# Reviewing a nanobody against an XRE family regulator

This site on the XRE family transcriptional regulator from Termititenax aidoneus poses a mixed chemical problem. Its largely helical surface sets tyrosine rings and aliphatic side chains among lysines, arginines and asparagines, so a binder has to cover nonpolar groups without stranding their polar neighbours.

Target sequence: MARAEEHYSPDWQVIKAVGQKIKAARLKKKLSIYKLSIYSGLNYVSISRIENGHKNLTVSTLYDLAKGLKVRAAELLV

Starting nanobody: QVQLQESGGGLVQAGGSLRLSCAVSGSISKFFAVDWYRQAPGKQRELVASLPRGEGPYYADSVKGRFTITRDNAKNTVYLQMNSLKPEDTAVYYCHAADMDENGYQVLDEYWGQGTQVTVSS

All structures and outcomes here are computed rather than measured, and real binding may differ. Numbering is sequential along each chain and follows no antibody scheme. Residues belong to the nanobody unless marked as the target's.

## Glycine in place of Phe32, threonine in place of Pro52 and Glu55, phenylalanine in place of Gly104

This variant is predicted to bind worse than the starting design. Originally, Phe32 and Pro52 rest against target Tyr34, Glu55 pairs with target Lys35, and Gly104 bonds backbone to backbone with target Ile33 and Tyr34. The variant has no dependable pose, and no single change can be blamed.

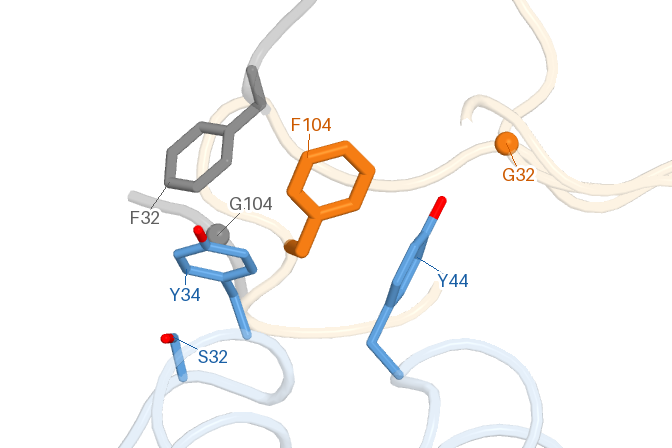
Phenylalanine in place of Gly104 and glycine in place of Phe32, with old side chains gray, new ones orange, and target Ser32, Tyr34 and Tyr44 blue. Throughout, dashed lines are the polar contacts of just the one model drawn; only those that persist from model to model count as bonds in the text.

## Tyrosine in place of Asp35

The modelled interaction gets weaker with this tyrosine. Asp35, in CDR1, hydrogen bonds to target Tyr44. A bulky ring may not fit there, though the variant's placement is too uncertain to show it.

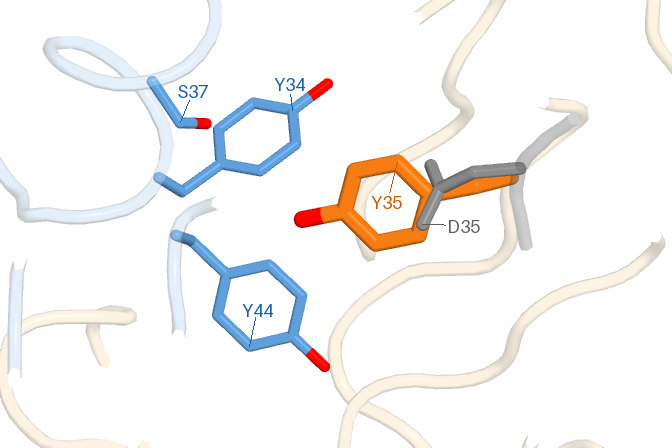
Tyrosine in place of Asp35, with target Tyr34, Ser37 and Tyr44.

## Tyrosine in place of Phe32, isoleucine in place of Gly54, asparagine in place of Tyr58, aspartate in place of Tyr105

With these changes the nanobody is predicted to bind far better, and the variant becomes the running best. The pose shifts. In CDR3, Tyr105 lay against target Leu27, Leu31 and Ser32; Asp105 instead forms salt bridges with target Lys23 and Arg26, while its backbone bonds to target Ser48 and Asn52.

Tyr32 keeps the ring contact with target Tyr34, hydrogen bonds to that residue's backbone and reaches target Tyr44. In CDR2, Asn58 bonds to target Tyr34 where Tyr58 bonded to target Lys35, and Ile54 makes no lasting contact. Better charge pairing and new hydrogen bonds plausibly contribute, but the credit belongs to the set.

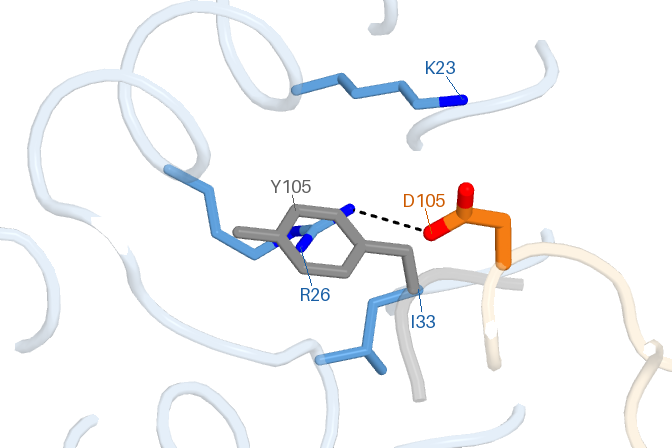
Aspartate in place of Tyr105, with the old binder laid onto the new pose beside target Lys23, Arg26 and Ile33.

## Aspartate in place of Glu110

Shortening this CDR3 side chain makes the modelled interaction far weaker. Glu110 lies against target Val45 and forms a salt bridge with target Arg49. No reliable pose emerges, but since aspartate keeps the charge, reach probably matters.

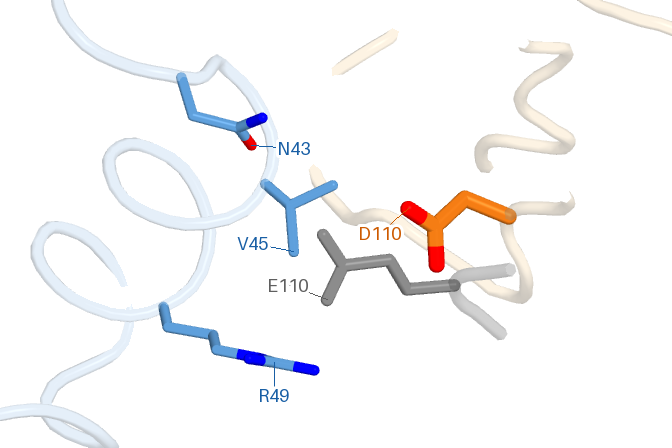
Aspartate in place of Glu110, with target Asn43, Val45 and Arg49.

## Tyrosine in place of Pro52

This CDR2 variant is predicted to bind far worse. Tyrosine touches target Tyr34 as proline does, but Tyr32 loses its bond to that residue's backbone and its contact with target Tyr44. The larger ring seems to disturb its neighbours.

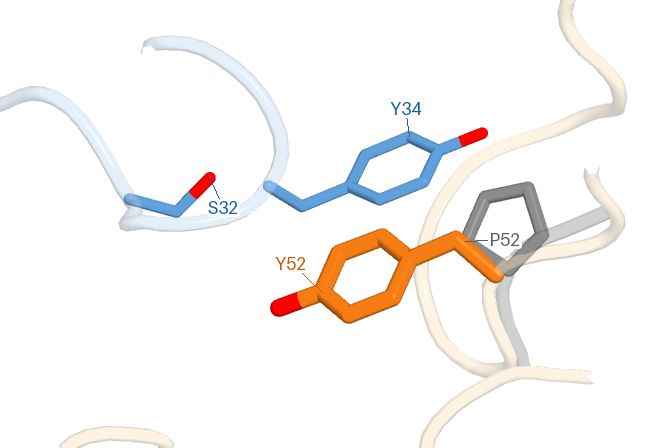
Tyrosine in place of Pro52, with target Ser32 and Tyr34.

## Valine in place of Ala33, glycine in place of Pro52, leucine in place of Met100, aspartate in place of Gln106

Predicted binding stays about the same, and the changes are not kept. Val33 touches target Tyr34 and Tyr44, the Gly52 backbone bonds to target Tyr34, Leu100 meets target Ile33, and Asp106 bonds to target Asn52. Tyr32, however, loses its hold on these target tyrosines, which may cancel the gains.

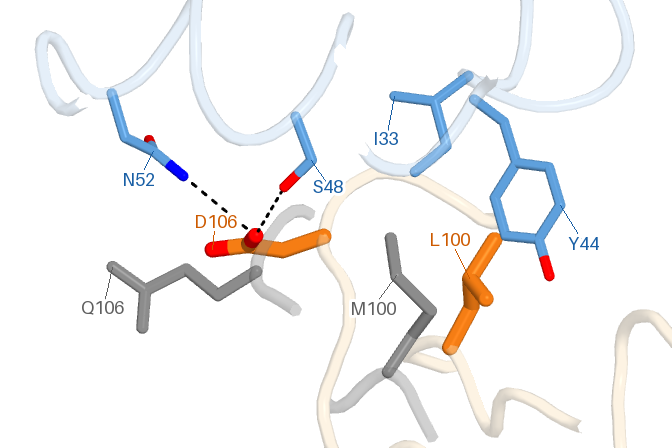
Aspartate in place of Gln106 and leucine in place of Met100, with target Ile33, Tyr44, Ser48 and Asn52.

## Aspartate in place of Ser50, valine in place of Leu51, asparagine in place of Asp105, threonine in place of Val107

Together these make the modelled interaction much weaker, and the pose is unresolved. The changes remove the charge facing target Lys23 and Arg26, replace a serine bonded to target Tyr34, and add polarity where Val107 meets target Val45. Any of these could be costly.

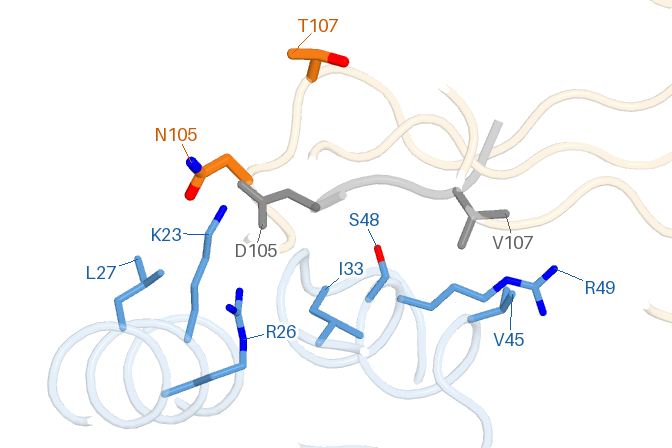
Asparagine in place of Asp105 and threonine in place of Val107, with target Lys23, Arg26, Val45 and Ser48.

## Lysine in place of Tyr32, tyrosine in place of Asp35 and Ala97, serine in place of Ala98

The variant is predicted to bind far worse. Tyr32, Asp35 and Ala98 all press against target Tyr44, which Ala97 only grazes. Disruption around that ring is a reasonable guess, with no trustworthy structure to confirm it.

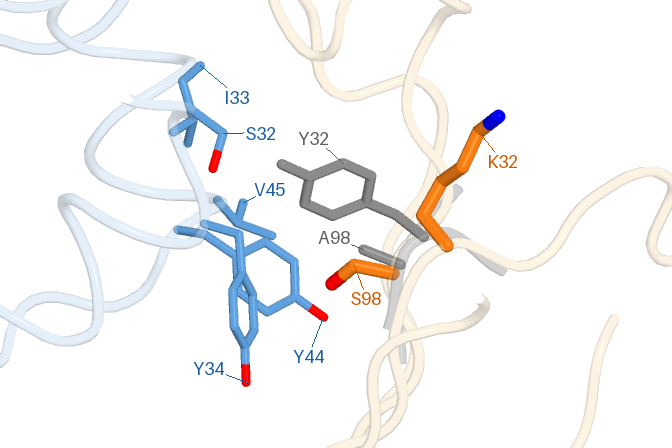
Lysine in place of Tyr32 and serine in place of Ala98, laid onto the earlier pose beside target Tyr34, Tyr44 and Val45.

## Tyrosine in place of Asp35, alongside Tyr32

On the running best, this change makes the modelled interaction far weaker. Asp35 here both bonds to and lies against target Tyr44. Tyrosine again leaves the pose unsettled, consistent with limited room.

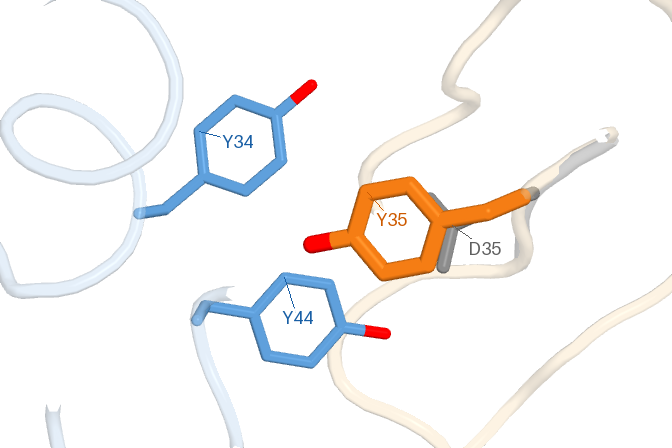
Tyrosine in place of Asp35, laid onto the earlier pose beside target Tyr34 and Tyr44.

## Phenylalanine in place of Tyr32, tyrosine in place of Asn58 and Asp105, aspartate in place of Glu110

This combination is predicted to bind worse. The pose shifts, and Tyr105 returns to target Leu27, Leu31 and Ser32, giving up the salt bridges of Asp105. Phe32 lacks the hydroxyl to bond with the target backbone, and Asp110 touches target Val45 without pairing with target Arg49. The restored residues appear to bring back much of the starting arrangement.

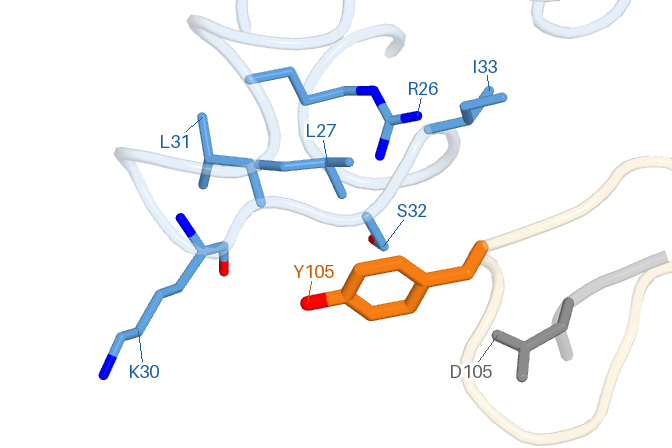
Tyrosine in place of Asp105, with the old binder laid onto the new pose beside target Leu27, Lys30, Leu31 and Ser32.

## Phenylalanine in place of Leu51, serine in place of Asn58, proline in place of Gly104, glutamine in place of Glu110

The modelled interaction weakens sharply, with no clear placement on the target. Glutamine cannot keep the salt bridge to target Arg49, and serine may fall short of target Tyr34. Leu51 and Gly104 have little or no target contact, so their replacements might act through loop shape.

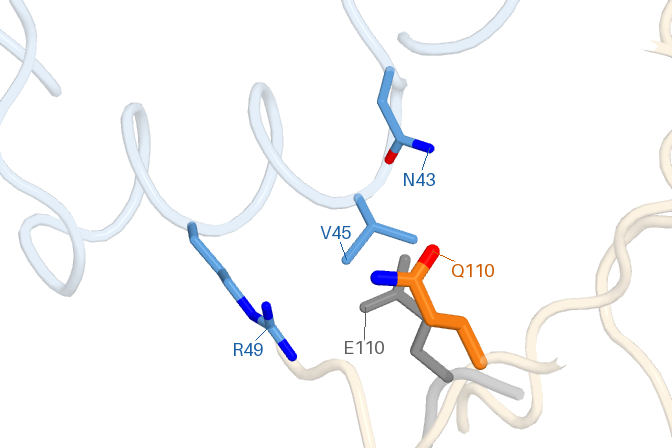
Glutamine in place of Glu110, with target Asn43, Val45 and Arg49.

## Glycine in place of Pro52

With glycine alone, the nanobody is predicted to bind worse. Position 52 now hardly reaches target Tyr34, and Asn58 loses its bond to that residue. New contacts from Ser50 and Glu55 apparently fail to compensate.

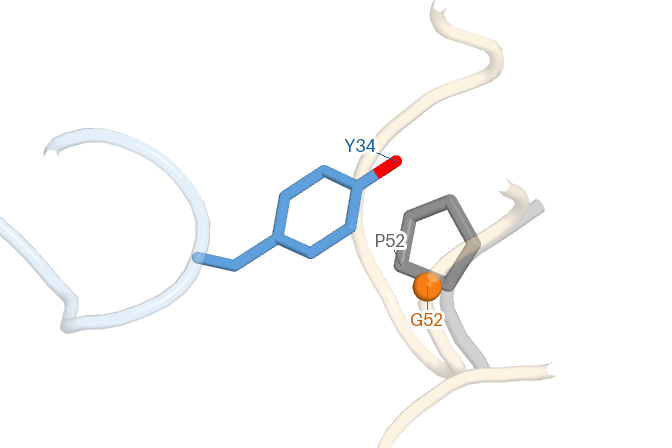
Glycine in place of Pro52, with target Tyr34.

## Tryptophan in place of Pro52

Tryptophan makes the modelled interaction far weaker. The complex is too uncertain to interpret, but proline's space beside target Tyr34 probably cannot hold a large ring.

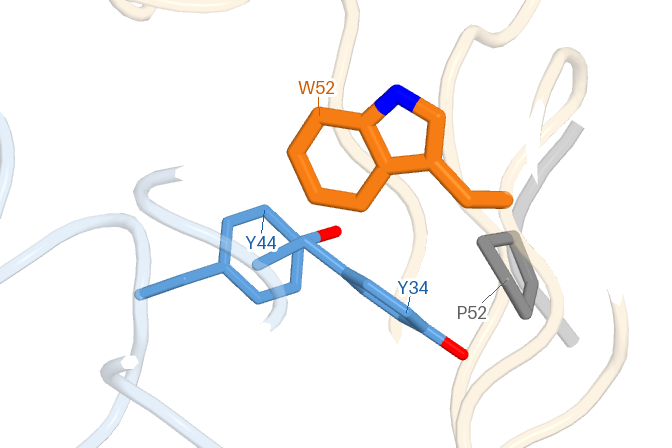
Tryptophan in place of Pro52, with target Tyr34 and Tyr44.

## Phenylalanine in place of Val107

This CDR3 variant is predicted to bind much worse. Phenylalanine touches target Val45 and Arg49, but valine's backbone bond to target Ser48 disappears. Asp105 also loses its salt bridge to target Arg26 and its backbone bonds, suggesting that the added bulk displaces the loop.

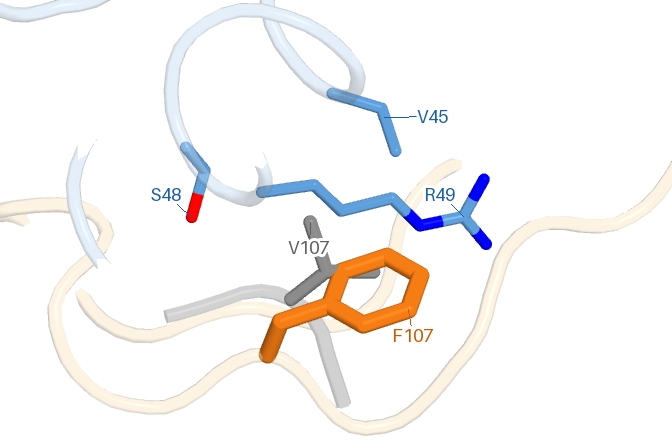
Phenylalanine in place of Val107, with target Val45, Ser48 and Arg49.

## Phenylalanine in place of Tyr32, tyrosine in place of Asn58, proline in place of Gln106, aspartate in place of Glu110

A far weaker modelled interaction follows, without a credible pose. Gln106 only brushes target Ser48 and Asn52, though proline could strain its loop. Aspartate at 110 is already damaging alone and might suffice to explain the result.

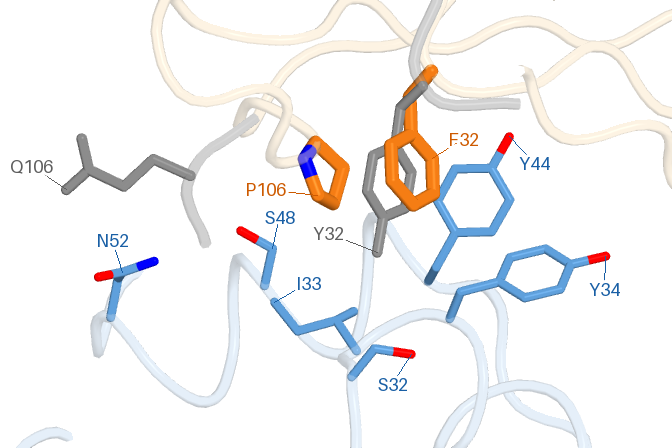
Phenylalanine in place of Tyr32 and proline in place of Gln106, with target Tyr34, Tyr44, Ser48 and Asn52.

## Glutamine in place of Asp35

The glutamine variant is predicted to bind better and becomes the running best. Gln35 stays against target Tyr44 but gives up the hydrogen bond. That tyrosine now bonds to the Ala98 backbone and touches Met100, while Glu55 meets target Tyr34. A neutral amide may be easier to bury here than a carboxylate.

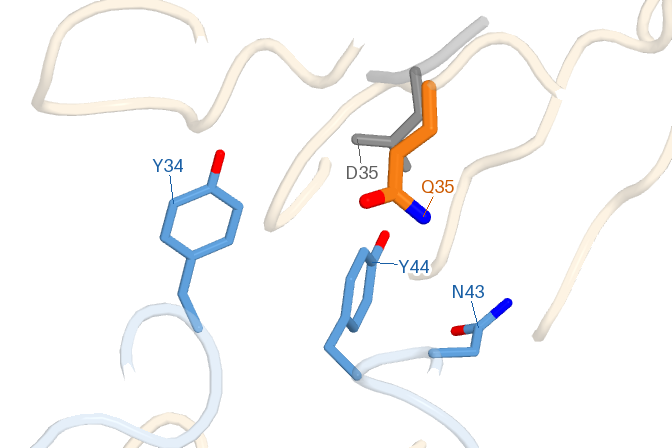
Glutamine in place of Asp35, with target Tyr34, Asn43 and Tyr44.

## Tyrosine in place of Pro52, alongside Gln35

Once more the modelled interaction gets far weaker, this time without a dependable pose. Gln35 does not seem to relieve the size limit beside target Tyr34.

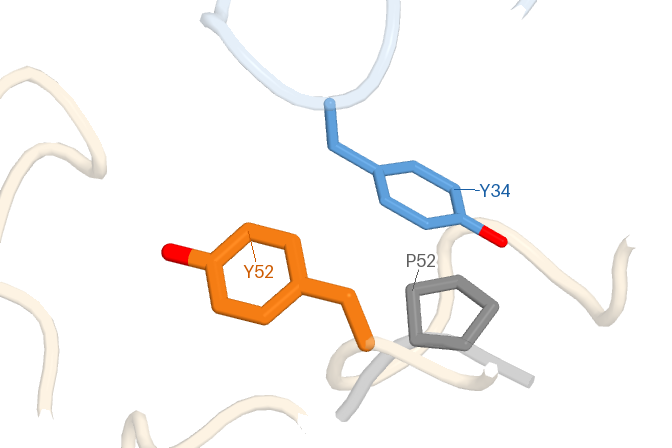
Tyrosine in place of Pro52, with target Tyr34.

## Glycine in place of Ala98

Without this CDR3 methyl group, the nanobody is predicted to bind far worse. The backbone bond to target Tyr44 survives, but the packing against that ring is lost, as is a bond from framework Tyr37 to target Asn43. The methyl probably fills a small, important space.

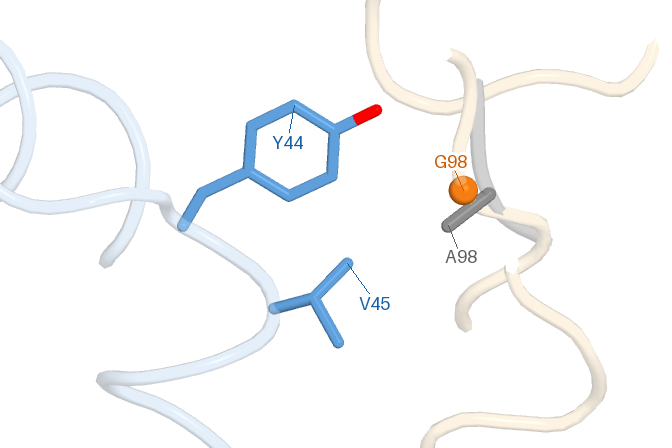
Glycine in place of Ala98, with target Tyr44 and Val45.

## Aspartate in place of Gly104

The modelled interaction gets stronger, and this change is kept. Like glycine, aspartate only skims target Ile33. Asp105 gains a hydrogen bond to target Asn52, while Met100 leaves target Tyr44. These contacts do not clearly explain the improvement.

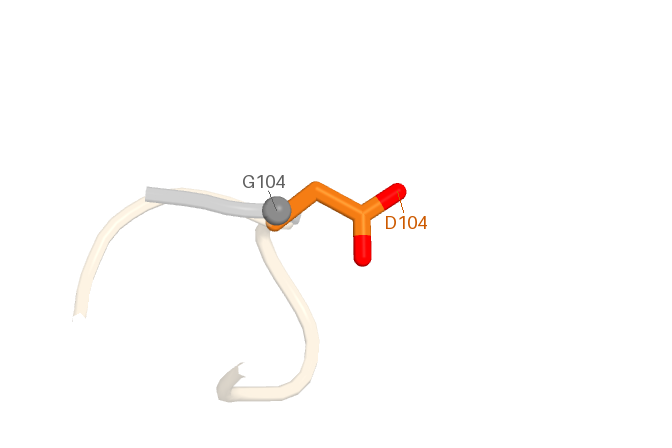
Aspartate in place of Gly104, with no target residue close enough to be drawn.

## The resulting design and what the target asks for

The best design overall carries Tyr32, Gln35, Ile54, Asn58, Asp104 and Asp105, and is predicted to bind far better than the start.

Final sequence: QVQLQESGGGLVQAGGSLRLSCAVSGSISKFYAVQWYRQAPGKQRELVASLPRIEGPNYADSVKGRFTITRDNAKNTVYLQMNSLKPEDTAVYYCHAADMDENDDQVLDEYWGQGTQVTVSS

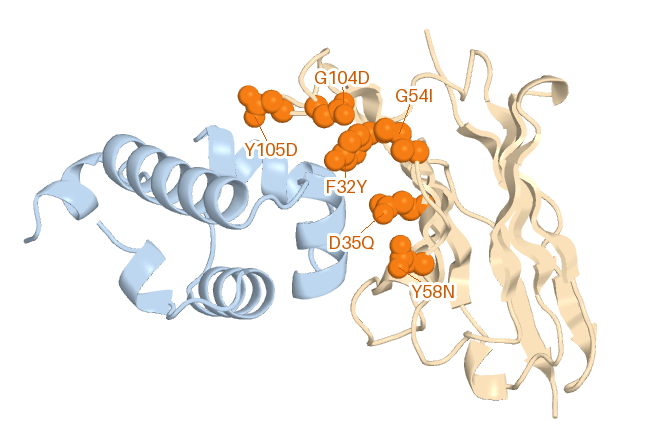
The final complex, with the target pale blue, the binder pale orange and side chains that differ from the start as orange spheres.

The predictions favor a close fit around target Tyr34 and Tyr44, with Tyr32 spanning them. Target Tyr34 suits compact Pro52 and hydrogen bonds from Ser50 and Asn58. Target Tyr44 suits neutral Gln35 and the methyl of Ala98, supported by Ala33 and His96.

Along CDR3, they favor acidic side chains: Asp105 facing target Lys23, Glu110 long enough to reach target Arg49, and Asp104, whose role is unclear. A modest nonpolar side chain at 107 covers target Val45 while letting the backbone bond to target Ser48.

They disfavor aromatic bulk at 35, 52 and 107, glycine as a lone change at 52 or 98, and a shorter acid at 110.